Engineer: The target is a YCII-related domain-containing protein from Pseudomonadota, with this sequence: MTRWVVIFDDNPEMLDVRRKSGAQHLDYLRANSTKILIGGGLRNAPGEPFVGGLWVVEADGRDEIVKLVENDPYYHPEFRSFKILTWGKALEDRTTTL

The starting minibinder is: SKYLSEEEAEEIARLAIEAMGPEGADEFVYYFLESVKAGDNEVVLNYMRFLVKYAKDGHPEVYRKATKLLKDFERRVNQ

Folding the sequences together gives this model.
């Protein structure tokens, strides 16, 4: 298993999708928590509208992650784009709780 | 929403914070309250059902209170 990051970039139309399908999205994240280890929304500052999202993922390859993205209730390719990148800690011994 | 009072909506938000933590509940509370204000009953139901399910294994007081609020809301909406 390799560790990946998925970075979502949303246009403003995505805000209504987030509001309407948010509960289903939270269910989806819970159901896939062994692969999507941590997921959350991104804002430019506290209290401002969401502009994207970030997942930390453990998966065997990119194709598996694309399926995770496409099965998400938030999946709307006209309103949201995504990048899939590998990621690792710069300092192996650092841990923290989120 | 005419089917969920401001006080009931605030209670759901407090219960979400209690069960999910203040950072974990941030997105839930924001969109739940916006959906109550918009009168979007189907979306409001979905958030309340999520909270009940989330609280079932580990948050018995939240589970009990959220279930009561959900059942009352469902009853009113189905009139």
């Amino acid at each position: 298993m390799t560790r990946w990051v998925v970075i979502f970039d949303d246009n403003p139309e995505m805000l209504d999708v987030r509001r309407k399908s948010g509960a289903q999205h939270l269910d989806y994240l819970r159901a896939n928590s062994t692969k999507i280890l941590i997921g959350g929304g991104l804002r430019n500052a506290p209290g401002e509208p969401f502009v994207g999202g970030l997942w930390v993922v453990e998966a065997d390859g990119r194709d598996e992650i694309v399926k995770l993205v496409e099965n998400d209730p938030y999946y709307h390719p006209e309103f949201r784009s995504f990048k899939i990148l590998t990621w690792g800690k710069a300092l192996e011994d650092r841990t923290t709780t989120l | 929403s005419k089917y969920l009072s401001e006080e009931e909506a605030e209670e759901i938000a407090r219960l979400a914070i209690e069960a999910m933590g203040p950072e974990g509940a941030d997105e839930f509370v924001y969109y739940f309250l916006e959906s109550v204000k918009a009168g979007d009953n189907e979306v409001v139901l979905n958030y309340m059902r999520f909270l009940v399910k989330y609280a079932k294994d580990g948050h018995p007081e939240v589970y009990r209170k959220a279930t009561k609020l959900l059942k009352d809301f469902e009853r009113r909406v189905n009139q």

Analyst: Every structure here is computed, and every verdict on binding is a prediction from scoring a modelled interface, not a measurement.

Engineer: What does Asp26Leu do to the binder?

Analyst: The modelled interaction gets much weaker. Asp26, in the binder's second helix, forms a salt bridge with target Arg43, a loop residue. Leucine has no charge to pair with arginine, so the missing bridge is a plausible cause. The variant has no reliably predicted placement on the target, however, so its contacts are unknown.

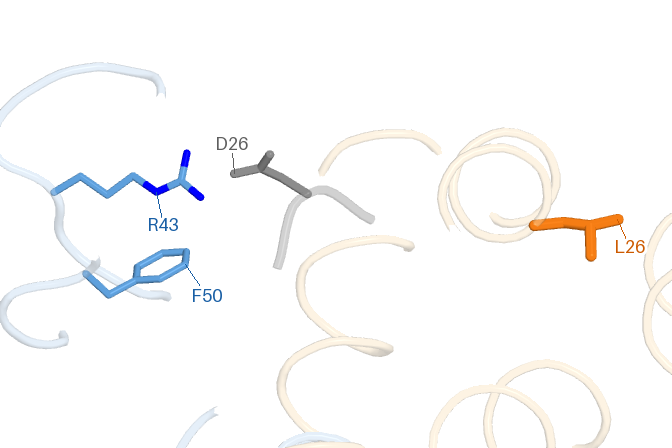
Asp26Leu is overlaid on the earlier design's pose near target Arg43 and Phe50, with the old side chain gray, the new one orange and target residues blue. These views use one predicted model apiece and draw its polar contacts as dashes; the text goes by what most predictions agree on, which may be fewer bonds.

Engineer: And Tyr31Ile, in the same helix?

Analyst: Predicted binding is greatly reduced. The tyrosine lies against target Arg18, Arg19 and Phe50, whereas the isoleucine variant finds no dependable binding position. Isoleucine branches close to the backbone and has no polar group, which may suit this arginine-rich patch poorly. The starting design remains the template, the best design so far and the one that receives the next substitution.

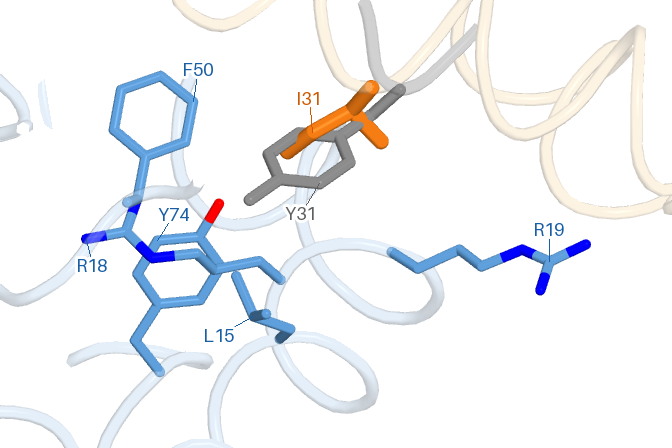
Tyr31Ile is shown with target Leu15, Arg18, Arg19, Phe50 and Tyr74.

Engineer: How does Glu27Ala fare?

Analyst: Predicted binding is essentially unchanged, so the template stays. Binder Glu27, also in the second helix, makes a salt bridge to target Arg18, hydrogen bonds to Tyr74 and rests against the target's Phe50. Alanine keeps only the last contact. The polar links may gain little overall, since forming them means stripping water from charged groups.

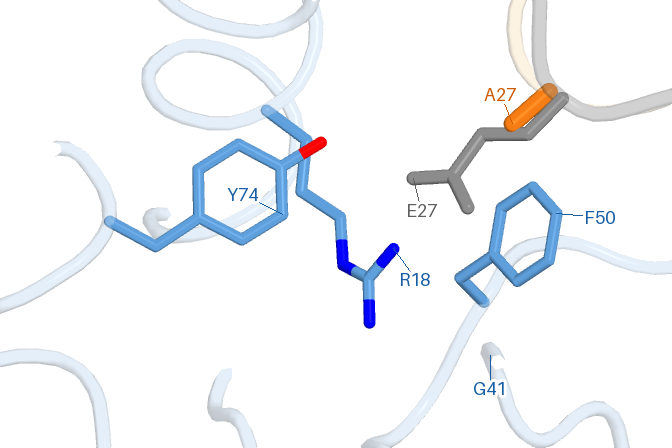
Glu27Ala is shown with target Arg18, Gly41, Phe50 and Tyr74.

Engineer: What about Asn46Met/Phe50Tyr, in the binder's third helix?

Analyst: That design is far inferior by the score. Asn46 only grazes target Ala23 and Gln24, while methionine settles against Lys20 and Ala23. Binder Phe50 covers target Leu26, Asp27 and Arg30; tyrosine keeps the first two but trades Arg30 for Ala23. Binder Tyr47 also loses its contact with Ala23. The pair may disturb the fit along this helical stretch of the target, though neither substitution can be blamed alone.

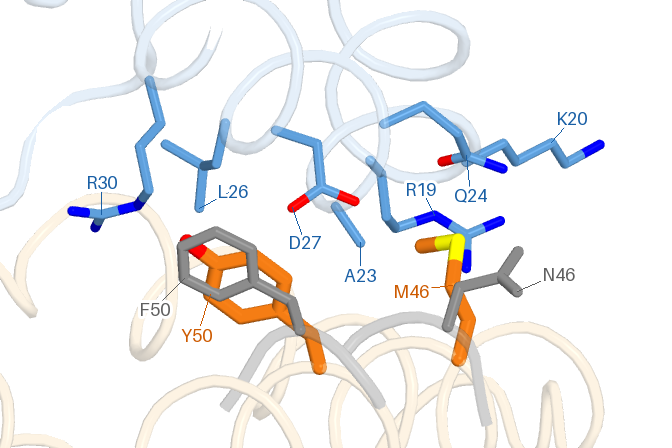
Asn46Met/Phe50Tyr is shown with target Arg19, Lys20, Ala23, Gln24, Leu26, Asp27 and Arg30.

Engineer: What happens with Glu27Ile/Tyr47Ala?

Analyst: It is predicted to bind much more weakly. Isoleucine, like alanine at that position, retains only the contact with target Phe50. Tyr47, in the binder's third helix, hydrogen bonds to the backbone of target Arg19 and lies over Gly22 and Ala23, but alanine makes no lasting contact. Binder Phe50 also loses target Arg30. Since Glu27's polar links seem dispensable, the missing tyrosine is the likelier cause, although isoleucine could carry its own cost.

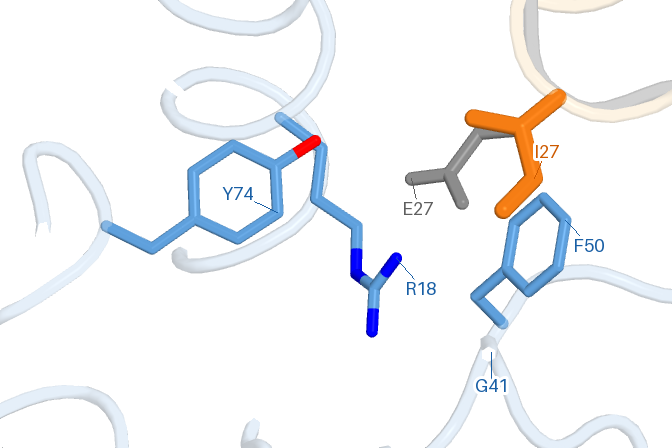
Glu27Ile is shown with target Arg18, Gly41, Phe50 and Tyr74.

Engineer: And Glu34Leu/Tyr47Ser?

Analyst: This one scores below the template. Position 34, in the binder's second helix, only brushes target Arg19 as either glutamate or leucine. Ser47 just reaches target Ala23 and loses the backbone hydrogen bond. Serine has a hydroxyl, but probably lacks the length to place it where tyrosine does. Glycine leaves room on a helix surface for a ring, and serine cannot fill that space over target Gly22. Leu34 may contribute to the drop too.

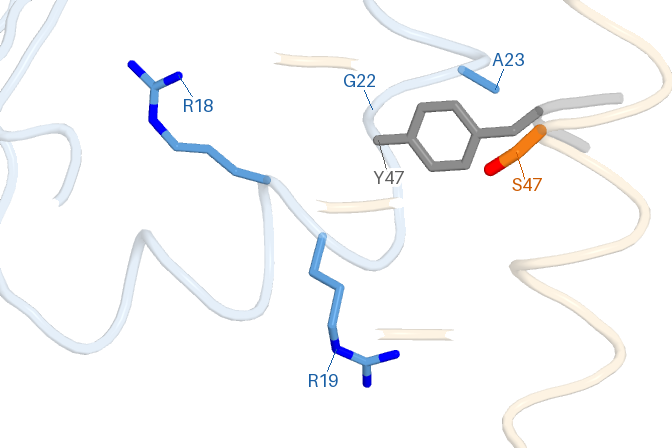
Tyr47Ser is shown with target Arg18, Arg19, Gly22 and Ala23.

Engineer: Where does Asp26Glu/Glu34Pro land?

Analyst: Predicted binding is reduced. Glu26 preserves the salt bridge with target Arg43 and adds some packing against it, while Pro34 loses the faint contact with target Arg19. Proline lacks the backbone amide hydrogen that a helix needs, so it may distort the second helix. The longer acid's own effect can't be separated from that.

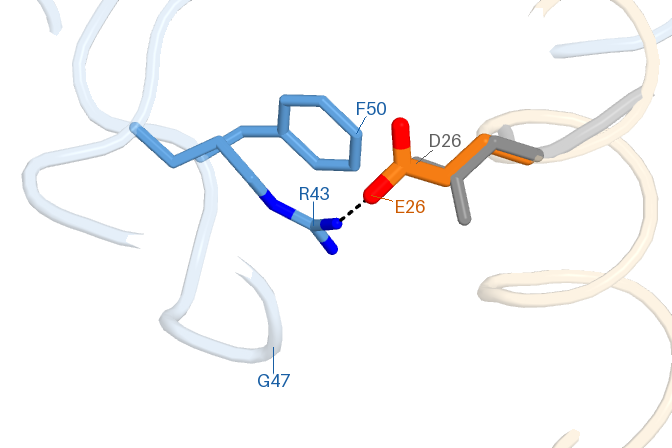
Asp26Glu is shown with target Arg43, Gly47 and Phe50.

Engineer: What comes of Phe28Trp/Phe50Leu?

Analyst: The design scores far below the template. In the binder's second helix, Trp28 touches target Leu26 just as phenylalanine does. Leu50 keeps target Leu26 and Asp27 but exchanges Arg30 for Ala23. Tryptophan may be too bulky, or leucine may miss the flat ring's fit against the arginine; the pair doesn't tell us which.

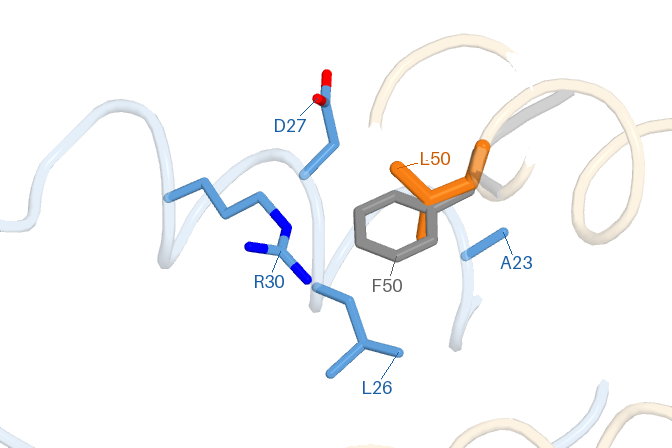
Phe50Leu is shown with target Ala23, Leu26, Asp27 and Arg30.

Engineer: How about Gly58Ala?

Analyst: The modelled interaction gets stronger, and this design becomes the template. Contacts don't explain it, because neither residue steadily touches the target. Position 58 is in the binder's third helix, and alanine favors helices more than glycine does, so it may steady the helix that presents Tyr47 and Phe50.

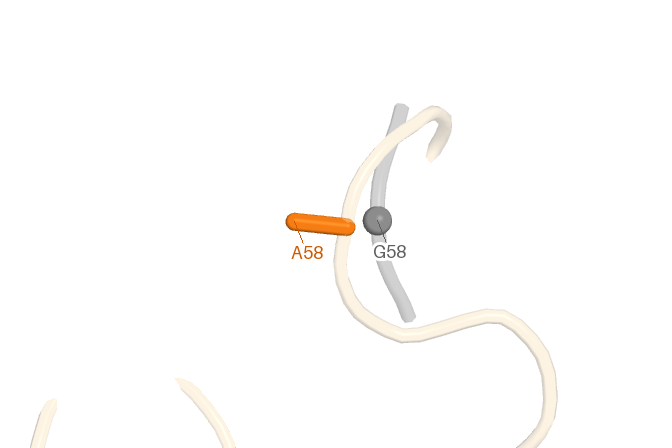
Gly58Ala is shown with no target residue close enough to draw.

Engineer: With Ala58 in place, what does Asn46Asp do?

Analyst: Predicted binding is improved, so Asp46 is carried forward too. Asparagine makes only glancing contact with target Ala23 and Gln24, whereas aspartate hydrogen bonds to Gln24. The two are nearly the same size, but a carboxylate is a stronger hydrogen bond acceptor, which probably turns a loose encounter into a defined one.

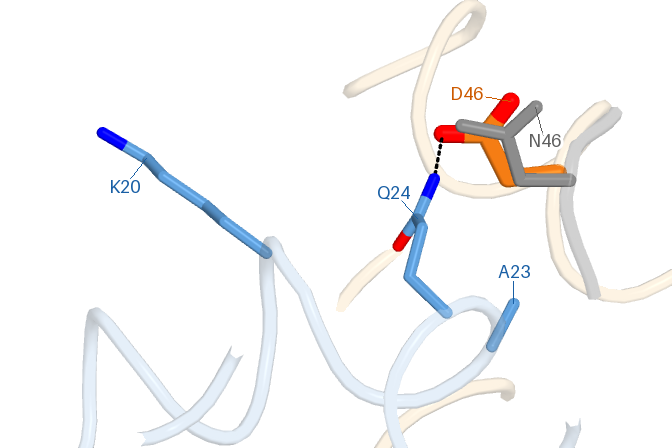
Asn46Asp is shown with target Lys20, Ala23 and Gln24.

Engineer: And Asp40Trp?

Analyst: That variant is predicted to bind far more weakly. Asp40, in the loop between the binder's second and third helices, forms a salt bridge with target Arg19. Tryptophan leans against Arg19 and Lys20 but offers no countercharge. Binder Ser35 also loses its hydrogen bond to Arg19, and binder Phe50 loses target Arg30. The added surface apparently cannot replace the polar network around Arg19.

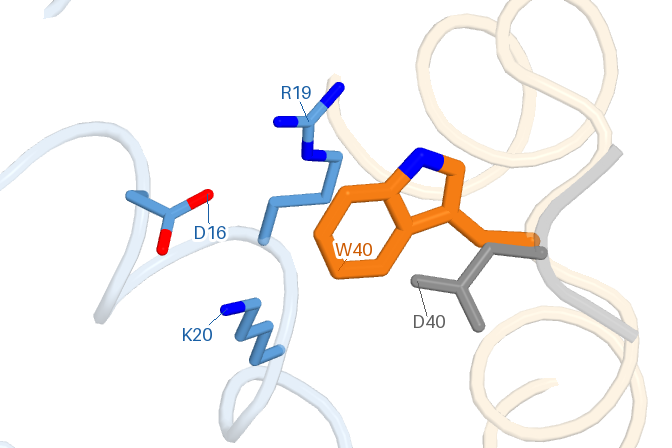
Asp40Trp is shown with target Asp16, Arg19 and Lys20.

Engineer: What does the charge reversal Lys53Asp do?

Analyst: It scores about level with the template, which stays as it is. Lys53, in the binder's third helix, makes a salt bridge with target Asp27. Aspartate sits near that like charge but forms its own bridge with target Arg30. The target offers both charges side by side, and the new pairing seems to offset what is lost.

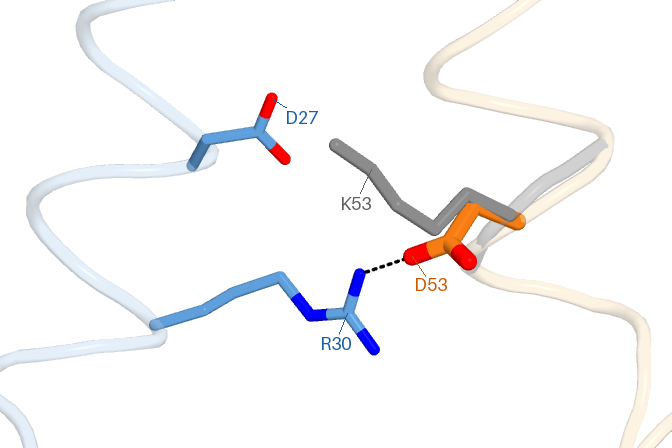
Lys53Asp is shown with target Asp27 and Arg30.

Engineer: And Lys53Gln?

Analyst: Here the modelled interaction gets weaker. Glutamine gives up the bridge to target Asp27 and only skims Arg30. Taken with the aspartate result, this suggests that position 53 benefits from a salt bridge to either partner, which a neutral amide cannot supply.

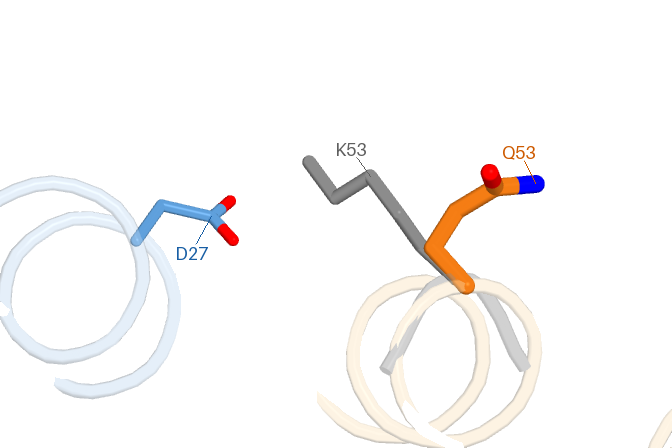
Lys53Gln is shown with target Asp27.

Engineer: How does Glu27Asp/Phe50Tyr compare?

Analyst: It is inferior by the score. The shorter acid still touches target Phe50 but loses the bridge to Arg18 and all contact with Tyr74. Binder Tyr50 keeps phenylalanine's partners, target Leu26, Asp27 and Arg30. Alanine loses the same polar links at binder position 27 without penalty, so the contacts don't settle the cause. An unpaired carboxylate or the extra hydroxyl could be responsible.

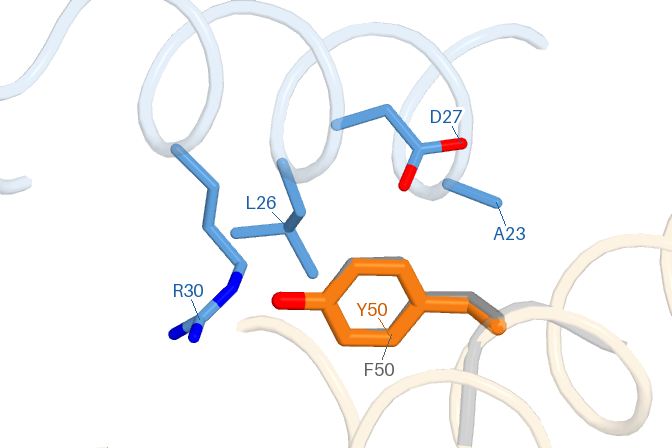
Phe50Tyr is shown with target Ala23, Leu26, Asp27 and Arg30.

Engineer: What about Phe28Tyr/Tyr31Asn?

Analyst: This design is predicted to bind more tightly and becomes the template. Tyr28 has only slight contact with target Leu26, less than phenylalanine has. Asn31 rests against target Arg19 but gives up Arg18 and Phe50, and binder Tyr30 also loses a contact with target Phe50. These losses don't explain the gain, and the credit belongs to the pair. Position 31 evidently need not be aromatic here; a small polar residue may suit the nearby arginines in a way isoleucine does not.

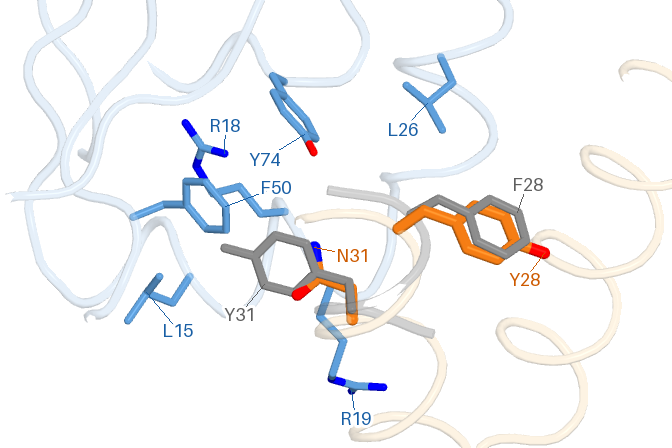
Phe28Tyr/Tyr31Asn is shown with target Leu15, Arg18, Arg19, Leu26, Phe50 and Tyr74.

Engineer: On that template, how does Asp40Glu/Asp46His do?

Analyst: Predicted binding is reduced. Glu40 maintains the salt bridge with target Arg19, while His46 lies against target Gln24 without aspartate's hydrogen bond. Losing that bond fits the earlier gain from Asp46, but the longer side chain in the loop could also have a cost.

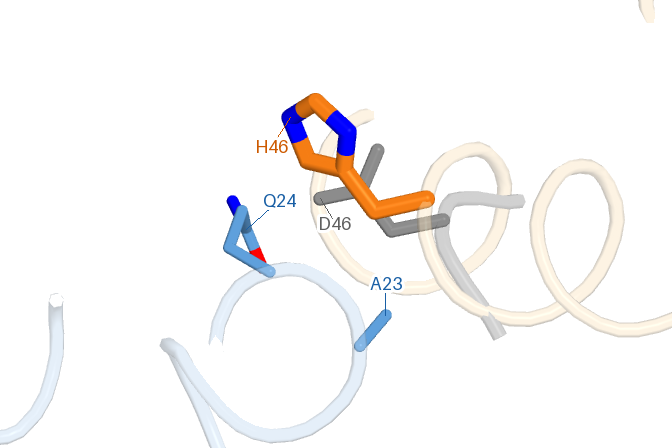
Asp46His is shown with target Ala23 and Gln24.

Engineer: And Glu27Asn/Tyr47Val?

Analyst: The modelled interaction gets much weaker. Asn27 has just a hydrogen bond to target Arg18 in place of the salt bridge and the contacts with Phe50 and Tyr74. In this template, Tyr47 hydrogen bonds to the backbone of target Arg18 and Arg19 and covers Gly22, whereas valine merely grazes Ala23. Binder Asn31 and Ser35 both lose target Arg19, although binder Ala38 gains it and binder Tyr30 regains target Phe50. The rearrangement suggests that Tyr47 helps seat the interface, though it is never replaced alone.

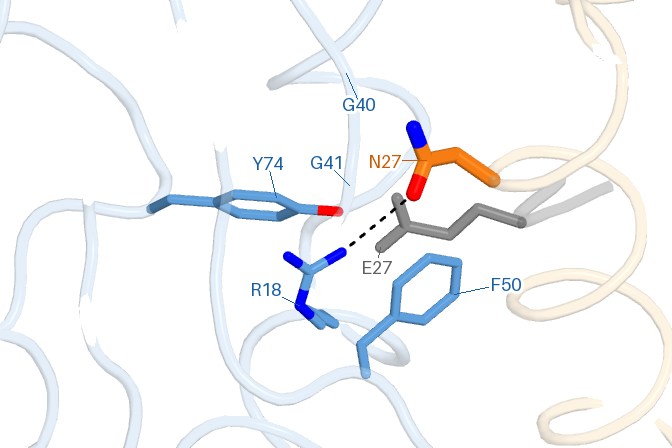
Glu27Asn is shown with target Arg18, Gly40, Gly41, Phe50 and Tyr74.

Engineer: Which design is best overall?

Analyst: The one carrying Phe28Tyr/Tyr31Asn/Asn46Asp/Gly58Ala. It scores far above the start, and its interface is predicted with confidence. Its sequence is: SKYLSEEEAEEIARLAIEAMGPEGADEYVYNFLESVKAGDNEVVLDYMRFLVKYAKDAHPEVYRKATKLLKDFERRVNQ

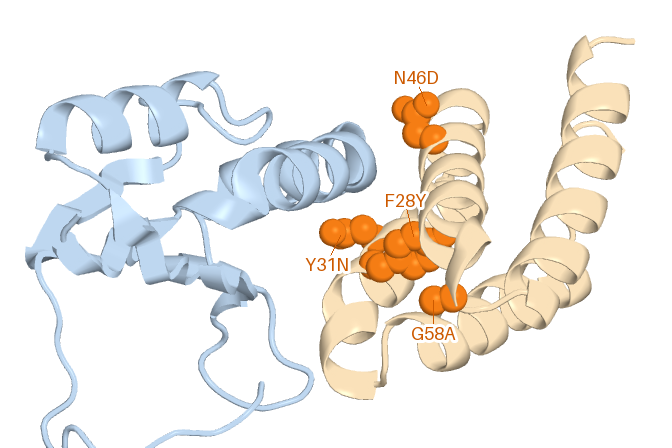
The whole final complex is shown with the target pale blue, the binder pale orange and the side chains that differ from the start as orange spheres.

Engineer: So what does this target want from a binder?

Analyst: The predictions favor acids facing its arginines: binder Asp26 for target Arg43, and binder Asp40, supported by Ser35, for target Arg19. They also favor aspartate at binder position 46 to hydrogen bond with target Gln24, and a charge at binder position 53 to pair with target Asp27 or Arg30.

Along the target's helical face, they favor binder Tyr47 reaching the backbone beside Gly22, and binder Phe50 covering target Leu26, Asp27 and Arg30, though the evidence for both comes from paired substitutions. Binder Val43 and Tyr54 flank them, against target Lys20 and Arg30, but are untested. Tyr28 with Asn31 suits the binder's second helix, and Ala58 suits its third. Binder Glu27 makes several contacts, yet alanine does about as well.

The predictions argue against hydrophobic replacements for the binder's acids at 26 and 40, isoleucine at 31, glutamine at 53, small side chains at 47 and probably proline within the second helix.